The target is the SCP-2 family sterol carrier protein from Halomonas.

Target sequence: MTPSTLDKLQTRFDAQAASGMDEVFQFHFSDANSHYLVVKDGSLAVEEGEHDAPSVTLKMSTDTLKGVMNGEINGMTAFMTGKLKATGNVMLATKLGSLFPVG

Starting nanobody, numbered sequentially along the chain: DVQLVESGGGLVQPGGSLRLSCAYSGSISNILAMDWYRQAPGKERELVAGIDWFFNLGADSTNYADSVKGRFTISRDSAKNTVYLQMNSLKPEDTAVYYCNAKVYVRGTVYPYWGQGTQVTVSS

Structure prediction before any mutation:
Amino acid sequence: MTPSTLDKLQTRFDAQAASGMDEVFQFHFSDANSHYLVVKDGSLAVEEGEHDAPSVTLKMSTDTLKGVMNGEINGMTAFMTGKLKATGNVMLATKLGSLFPVG
Amino acid sequence: DVQLVESGGGLVQPGGSLRLSCAYSGSISNILAMDWYRQAPGKERELVAGIDWFFNLGADSTNYADSVKGRFTISRDSAKNTVYLQMNSLKPEDTAVYYCNAKVYVRGTVYPYWGQGTQVTVSS
Repeated sequence: MTPSTLDKLQTRFDAQAASGMDEVFQFHFSDANSHYLVVKDGSLAVEEGEHDAPSVTLKMSTDTLKGVMNGEINGMTAFMTGKLKATGNVMLATKLGSLFPVG
Repeated sequence: DVQLVESGGGLVQPGGSLRLSCAYSGSISNILAMDWYRQAPGKERELVAGIDWFFNLGADSTNYADSVKGRFTISRDSAKNTVYLQMNSLKPEDTAVYYCNAKVYVRGTVYPYWGQGTQVTVSS
């Protein structure tokens, strides 16, 4: 089951910002099935499950993702307080704003 | 290492405007957030405005000290590796050295890096 927030996020994807990328963003949700985003050279694919070799793994609740997407939760604050945990190439999290800009 | 160079300070009359720039270079991919601080003579350094972009889906997140809300605007141009502070409706109380600060992620810890500062003087 794809969280509705990931569906909304997918509609915001900016292919130009993804030019030259080859990255996998693994999402682990405390309250939903895992999903991962494959961002490759201007393309986005959203898949359910766990990727064998993600570039970064982001752990959070679906409420945390919704709050960050809606601007109700600051992403940096979530990271510093443990509501968001990140492993792997953690700094890829700084690229998500450009990949999924607000319209 | 991250290097920060502030510019755009100067002398301005009350009610006037200035735009400060902070150019950042070096290991910049690890920067999570940038802030402006200021320090008036005999006073403690205080936060003026901040901007952060770690896991912010959409626009950068901004925050301001109460004393500058509605008058100052922080912004970022990532293509130019520069953070700006637009200062409008300047008051003598805004006179200070303004410092750029970067929050940098290094091996699981966030460290501050500071610029050398730029003087802003508001005087008739």

All structures and outcomes described here come from computational prediction of the interface, not from measurement.

## Candidate 1

N30F+L32I+W53Y ranks worse than the parent, which is the starting design. In the parent, binder Asn30 (CDR1) grazes target Met91, Leu32 (CDR1) rests on target Met76 and Met91, and Trp53 (CDR2) covers target Thr94. The candidate cannot be placed reliably, so the cause is unresolved.

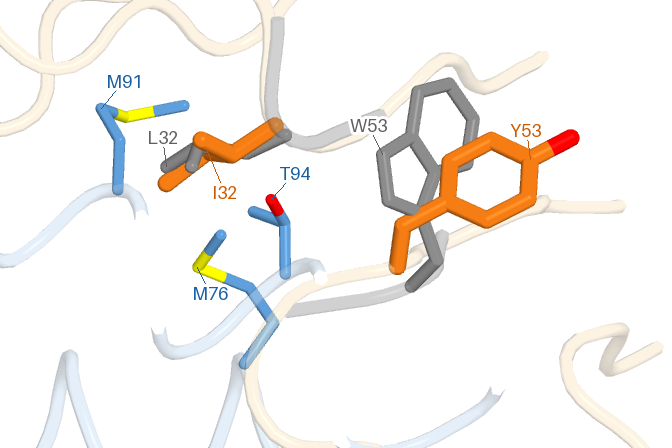
L32I+W53Y near target Met76, Met91 and Thr94, with old side chains gray, new ones orange and target residues blue. Dashes in these pictures mark polar contacts in a single prediction; the text follows the consensus of the predictions, so the two can differ.

## Candidate 2

L57W+G58E, in CDR2, leaves predicted affinity about level, and the parent stays. Tryptophan keeps leucine's contacts with target Leu9, Val68, Met69 and Leu96 and adds others, including Leu65 and Phe100, while the glutamate finds no stable partner. Contacts lost by binder Trp53 and Phe55 may offset the gain.

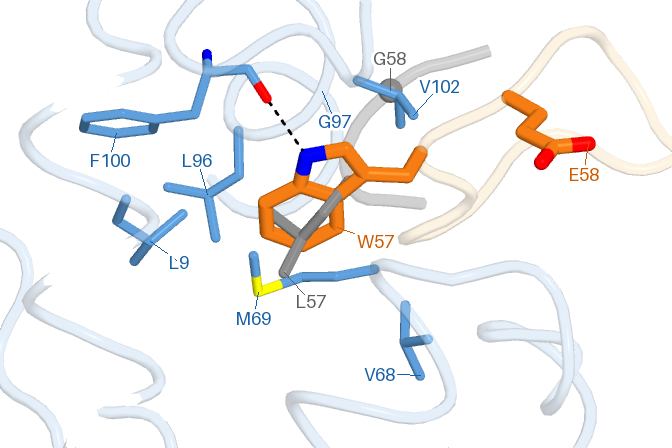
L57W+G58E near target Leu9, Met69 and Phe100.

## Candidate 3

S29F+F55Y+G58M ranks far worse and yields no dependable binding geometry. The parent's Phe55 (CDR2) sits among nonpolar target residues, including Leu58, Met60, Leu84 and Leu96. Burying a hydroxyl there could be costly, although the added bulk at binder positions 29 and 58 may also contribute.

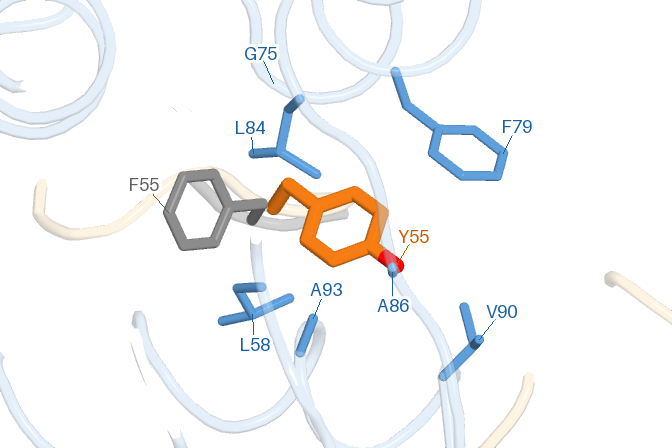
F55Y near target Leu58, Phe79 and Leu84.

## Candidate 4

L57F is predicted to strengthen binding, and this candidate becomes the parent. The CDR2 ring retains leucine's packing against target Leu9, Val68, Met69 and Leu96 and also reaches Leu65 and Phe100. It probably fills this largely helical, hydrophobic site more completely.

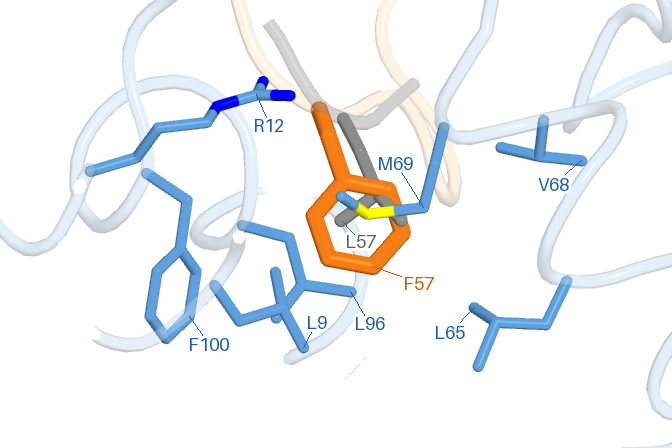
L57F near target Leu9, Leu65 and Phe100.

## Candidate 5

N30R+D52S outperforms the parent in silico, and both substitutions are carried forward. Binder position 30 still only brushes target Met91. In CDR2, serine gives up aspartate's hydrogen bond to target Asn74, while binder Val110 gains contact with target Met76. Removing a charge beside that methionine may help, but neither substitution is tested alone.

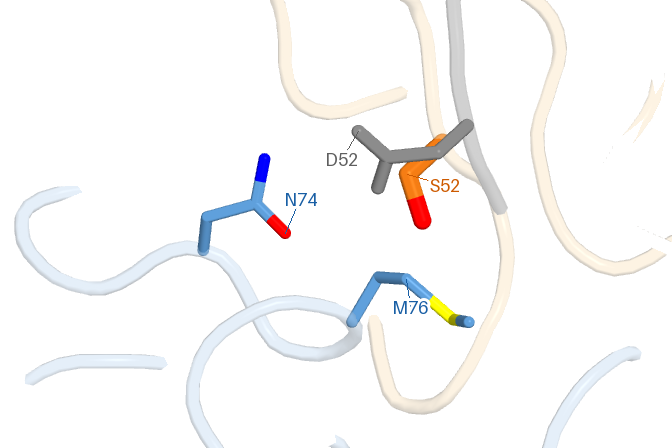
D52S beside target Asn74 and Met76.

## Candidate 6

With S29G+N56D+V110F, predicted affinity falls sharply. Binder Asp56 (CDR2) keeps the backbone hydrogen bond to target Gly97, but the one between binder Gly58 and target Phe100 disappears. In CDR3, Phe110 trades target Met80 for Phe79. A charge near nonpolar surface or the larger ring could be responsible.

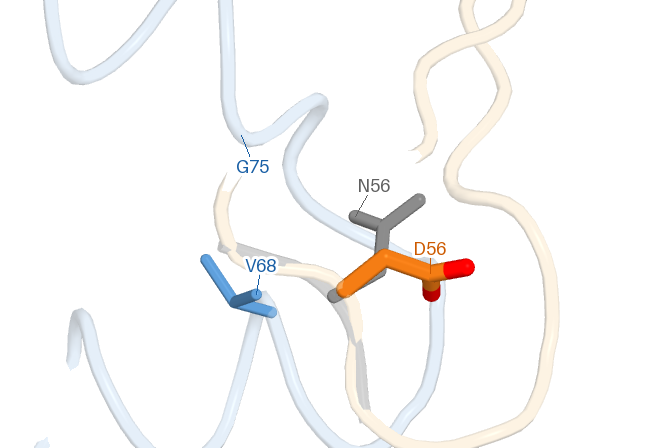
N56D near target Val68 and Gly75.

## Candidate 7

N56S+V106L is predicted to be harmless but brings no clear gain and is not retained. Binder position 56 bonds to target Gly97 through its backbone, which serine can do as well as asparagine. Position 106 in CDR3 makes no lasting target contact with either side chain.

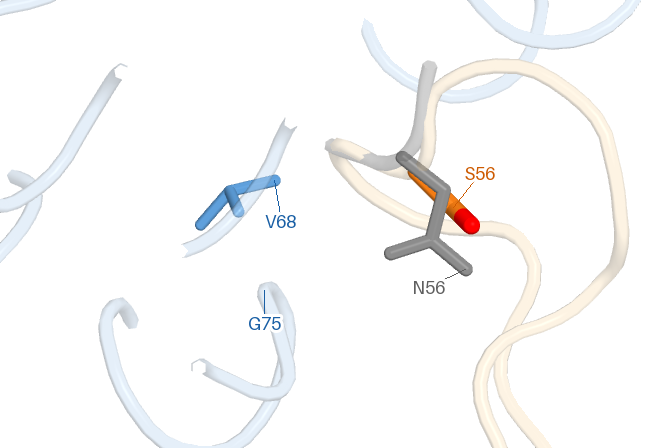
N56S near target Val68 and Gly75.

## Candidate 8

G58Y+Y105V underperforms by a wide margin in silico. Binder Tyr58 replaces glycine's backbone bond to target Phe100 with bonds to the Met69 and Asn70 backbone. In CDR3, Tyr105 spans target Phe79, Val90 and Met91, whereas valine reaches only Met91. Either loss could outweigh the new contacts.

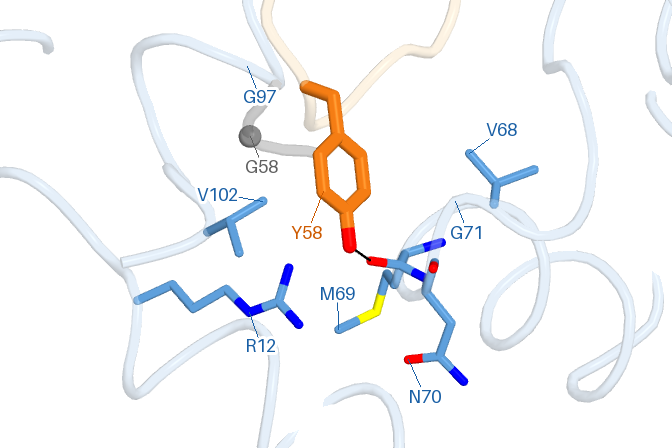
G58Y near target Met69, Asn70 and Val102.

## Candidate 9

M34V+N56S+P112D ranks better and becomes the parent. Binder positions 34 (CDR1) and 112 (CDR3) lack persistent target contacts before and after, and Ser56 preserves the bond to target Gly97. Binder Phe54 gains packing with target Thr94, but the contacts do not clearly explain the improvement.

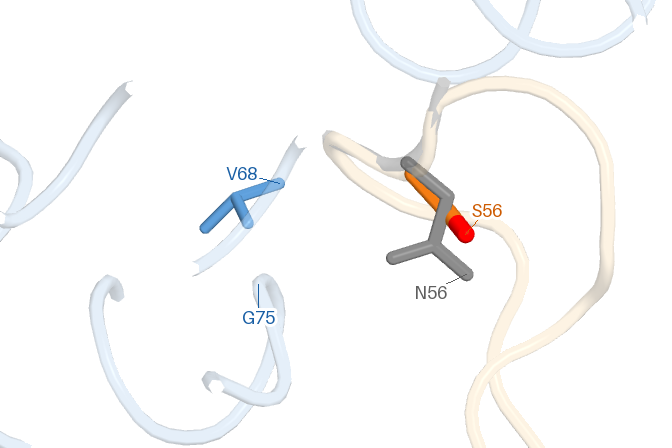
N56S alongside target Val68 and Gly75.

## Candidate 10

L32G is predicted to weaken binding greatly. The CDR1 leucine lies against target Met76 and Met91, and glycine has no side chain to replace that packing. This single substitution suggests that covering the methionines matters, although extra loop flexibility may add to the cost.

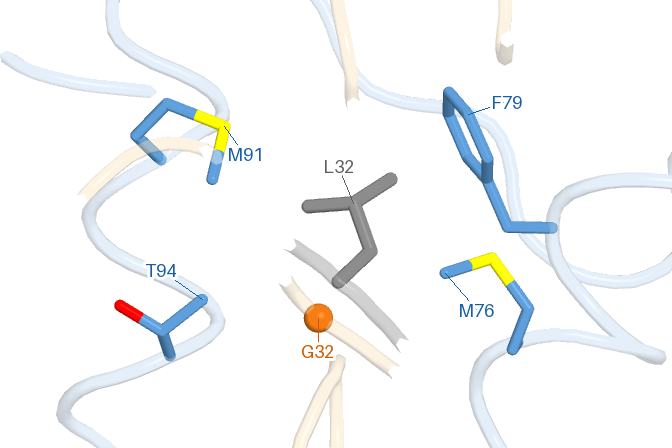
L32G near target Met76, Met91 and Thr94.

## Candidate 11

A33I+F54S ranks worse. Binder Ile33 (CDR1) gains packing with target Met76, but serine forfeits the contacts that Phe54 (CDR2) makes with target Met76, Phe79, Val90 and Ala93. The binder shifts, and its Phe55 leaves target Leu58 and Met60 for the vacated surface, apparently an incomplete compensation.

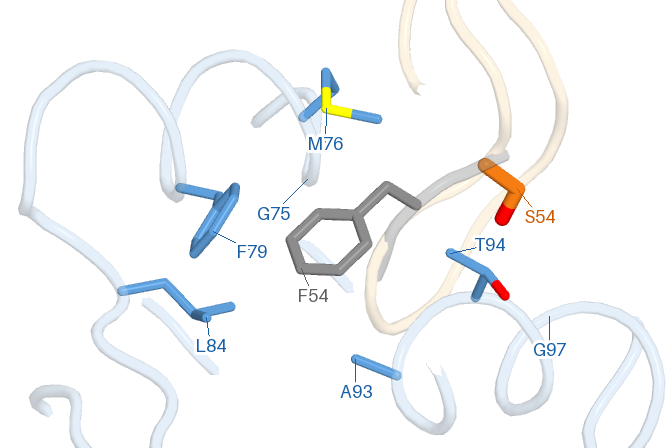
F54S near target Met76, Phe79 and Thr94.

## Candidate 12

Predicted affinity falls with F57W+G58H. Tryptophan keeps phenylalanine's contacts and adds target Phe27. Histidine, like tyrosine earlier, exchanges the bond to target Phe100 for bonds around Asn70. That exchange may be unfavorable, but it cannot be separated from the effect of the larger neighboring ring.

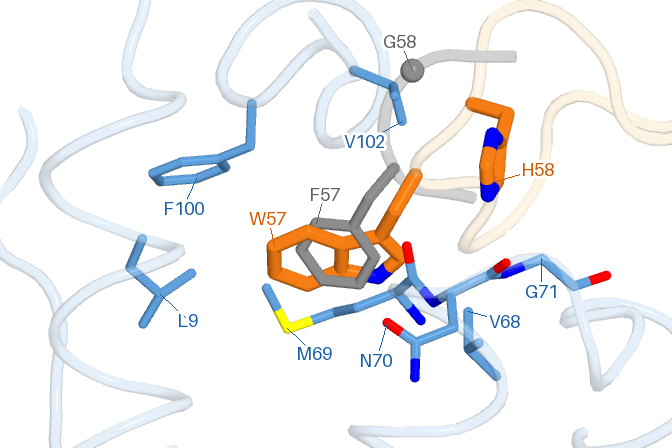
F57W+G58H near target Met69, Asn70 and Phe100.

## Candidate 13

L32A+F55L is predicted to be very harmful. Alanine only skims target Met76 and Met91. Binder Leu55 maintains the backbone bond to target Ala93 but no longer reaches Leu58 or Gly75. Both substitutions remove nonpolar volume, probably leaving the interface underfilled.

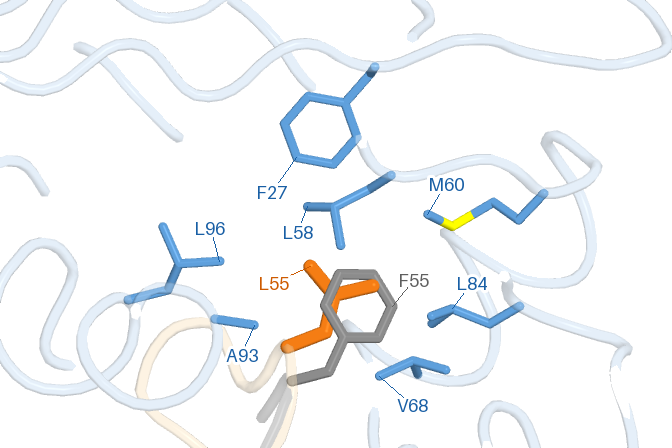
F55L near target Leu58, Met60 and Ala93.

## Candidate 14

S52Q+Y105F ranks far worse. Binder Ser52 contacts target Met76 in this parent, and glutamine adds Asn74, while framework Ser61 loses its own Asn74 contact. Binder Phe105 keeps tyrosine's packing partners. Crowding at position 52 or the missing hydroxyl may matter, but the contacts hardly account for so large a drop.

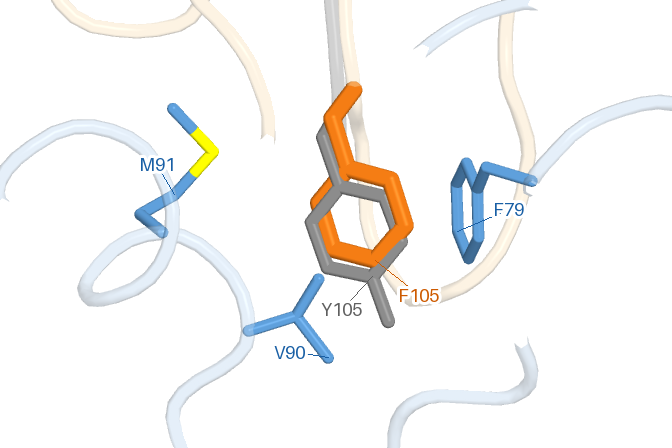
Y105F near target Phe79, Val90 and Met91.

## Candidate 15

S52Y+Y105D strongly underperforms the parent in silico. Binder Tyr52 contacts target Asn74 and Met76, and framework Ser61 again loses Asn74. Binder Asp105 keeps target Met91 but loses Phe79 and Val90, consistent with a short, charged side chain suiting this hydrophobic patch poorly. Either substitution could contribute.

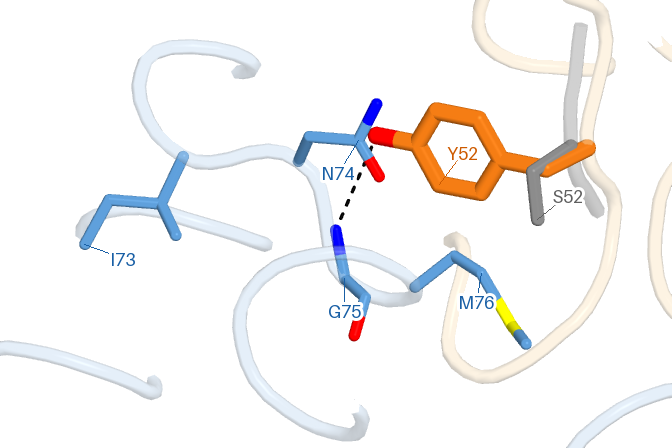
S52Y beside target Asn74 and Met76.

## Candidate 16

F54I lowers predicted affinity steeply. Isoleucine retains target Met76, Ala93 and Thr94 but misses Phe79 and Val90, and binder Phe55 loses target Met60, Val68 and Leu96. Hydrophobicity alone seems insufficient: the flat ring at position 54 probably provides reach and helps seat its neighbor.

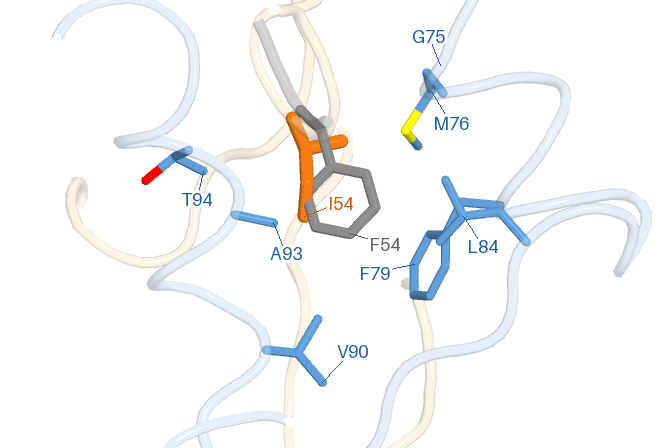
F54I near target Met76, Phe79 and Val90.

## Candidate 17

S29A+S52R ranks far worse. Binder position 29 (CDR1) remains peripheral, and Arg52 still contacts target Met76. Framework Ser61 loses target Asn74, as it does with glutamine and tyrosine at position 52, which suggests that larger side chains fit poorly there.

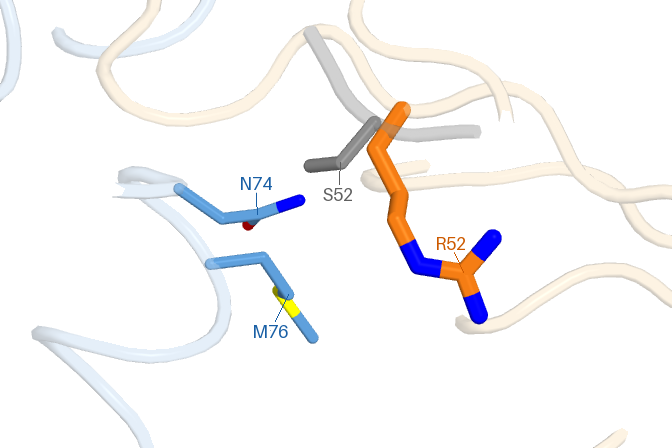
S52R beside target Asn74 and Met76.

## Candidate 18

S52F+Y105D is predicted to weaken binding severely. The modelled complex is too uncertain to assign new contacts. As in candidate 15, bulk beside target Met76 accompanies a charge replacing the ring over Phe79 and Val90, and either may be at fault.

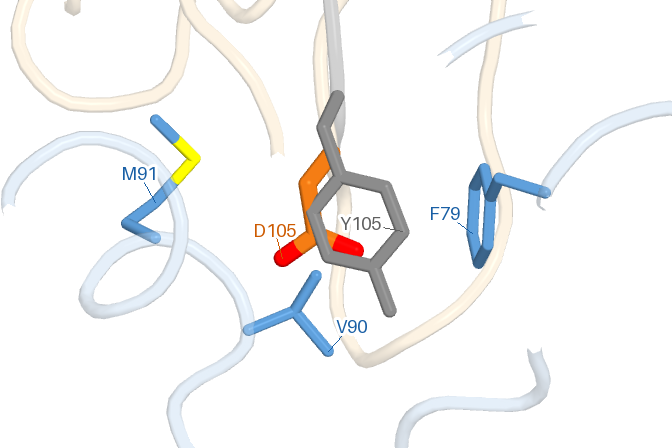
Y105D near target Phe79, Val90 and Met91.

## Candidate 19

W53Y+Y105F ranks far worse. Binder Tyr53 has only a glancing contact with target Thr94, where tryptophan packs, and binder Phe54 also loses that residue. Binder Phe105 loses target Phe79. Even conservative aromatic exchanges appear to loosen this face, though their separate effects are unknown.

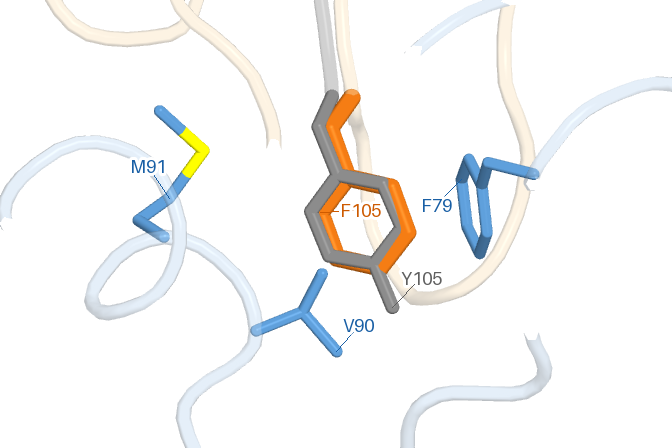
Y105F alongside target Phe79, Val90 and Met91.

## Final design and target preferences

Candidate 9 is the best overall, carrying N30R+M34V+D52S+N56S+L57F+P112D. It ranks far better than the starting design, and its interface is predicted with moderate confidence.

Final sequence: DVQLVESGGGLVQPGGSLRLSCAYSGSISRILAVDWYRQAPGKERELVAGISWFFSFGADSTNYADSVKGRFTISRDSAKNTVYLQMNSLKPEDTAVYYCNAKVYVRGTVYDYWGQGTQVTVSS

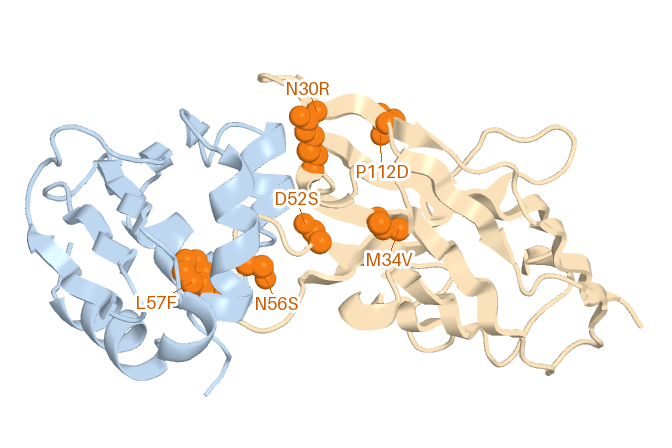
The final complex, with the target pale blue, the binder pale orange and side chains that differ from the start as orange spheres.

The predictions favor an aromatic CDR2 that fills the target's hydrophobic site. Binder Phe54 covers target Met76, Phe79 and Val90, binder Phe55 reaches target Leu58, Met60 and Leu84, and binder Phe57 extends to target Leu65 and Phe100. Backbone hydrogen bonds tie this loop to target Arg12, Ala93, Gly97 and Phe100. Around it, binder Leu32, Trp53 and Tyr105 supply further packing. Single substitutions directly support leucine at binder position 32 and phenylalanine at 54 and 57.

Combined substitutions more tentatively favor keeping Trp53, Phe55 and Tyr105, with a small serine at 52, serine or asparagine at 56 and glycine at 58. The predictions argue against shrinking the hydrophobic anchors, adding bulk at 52 or placing aspartate at 56 or 105, and tryptophan at 57 shows no advantage in the combinations tried.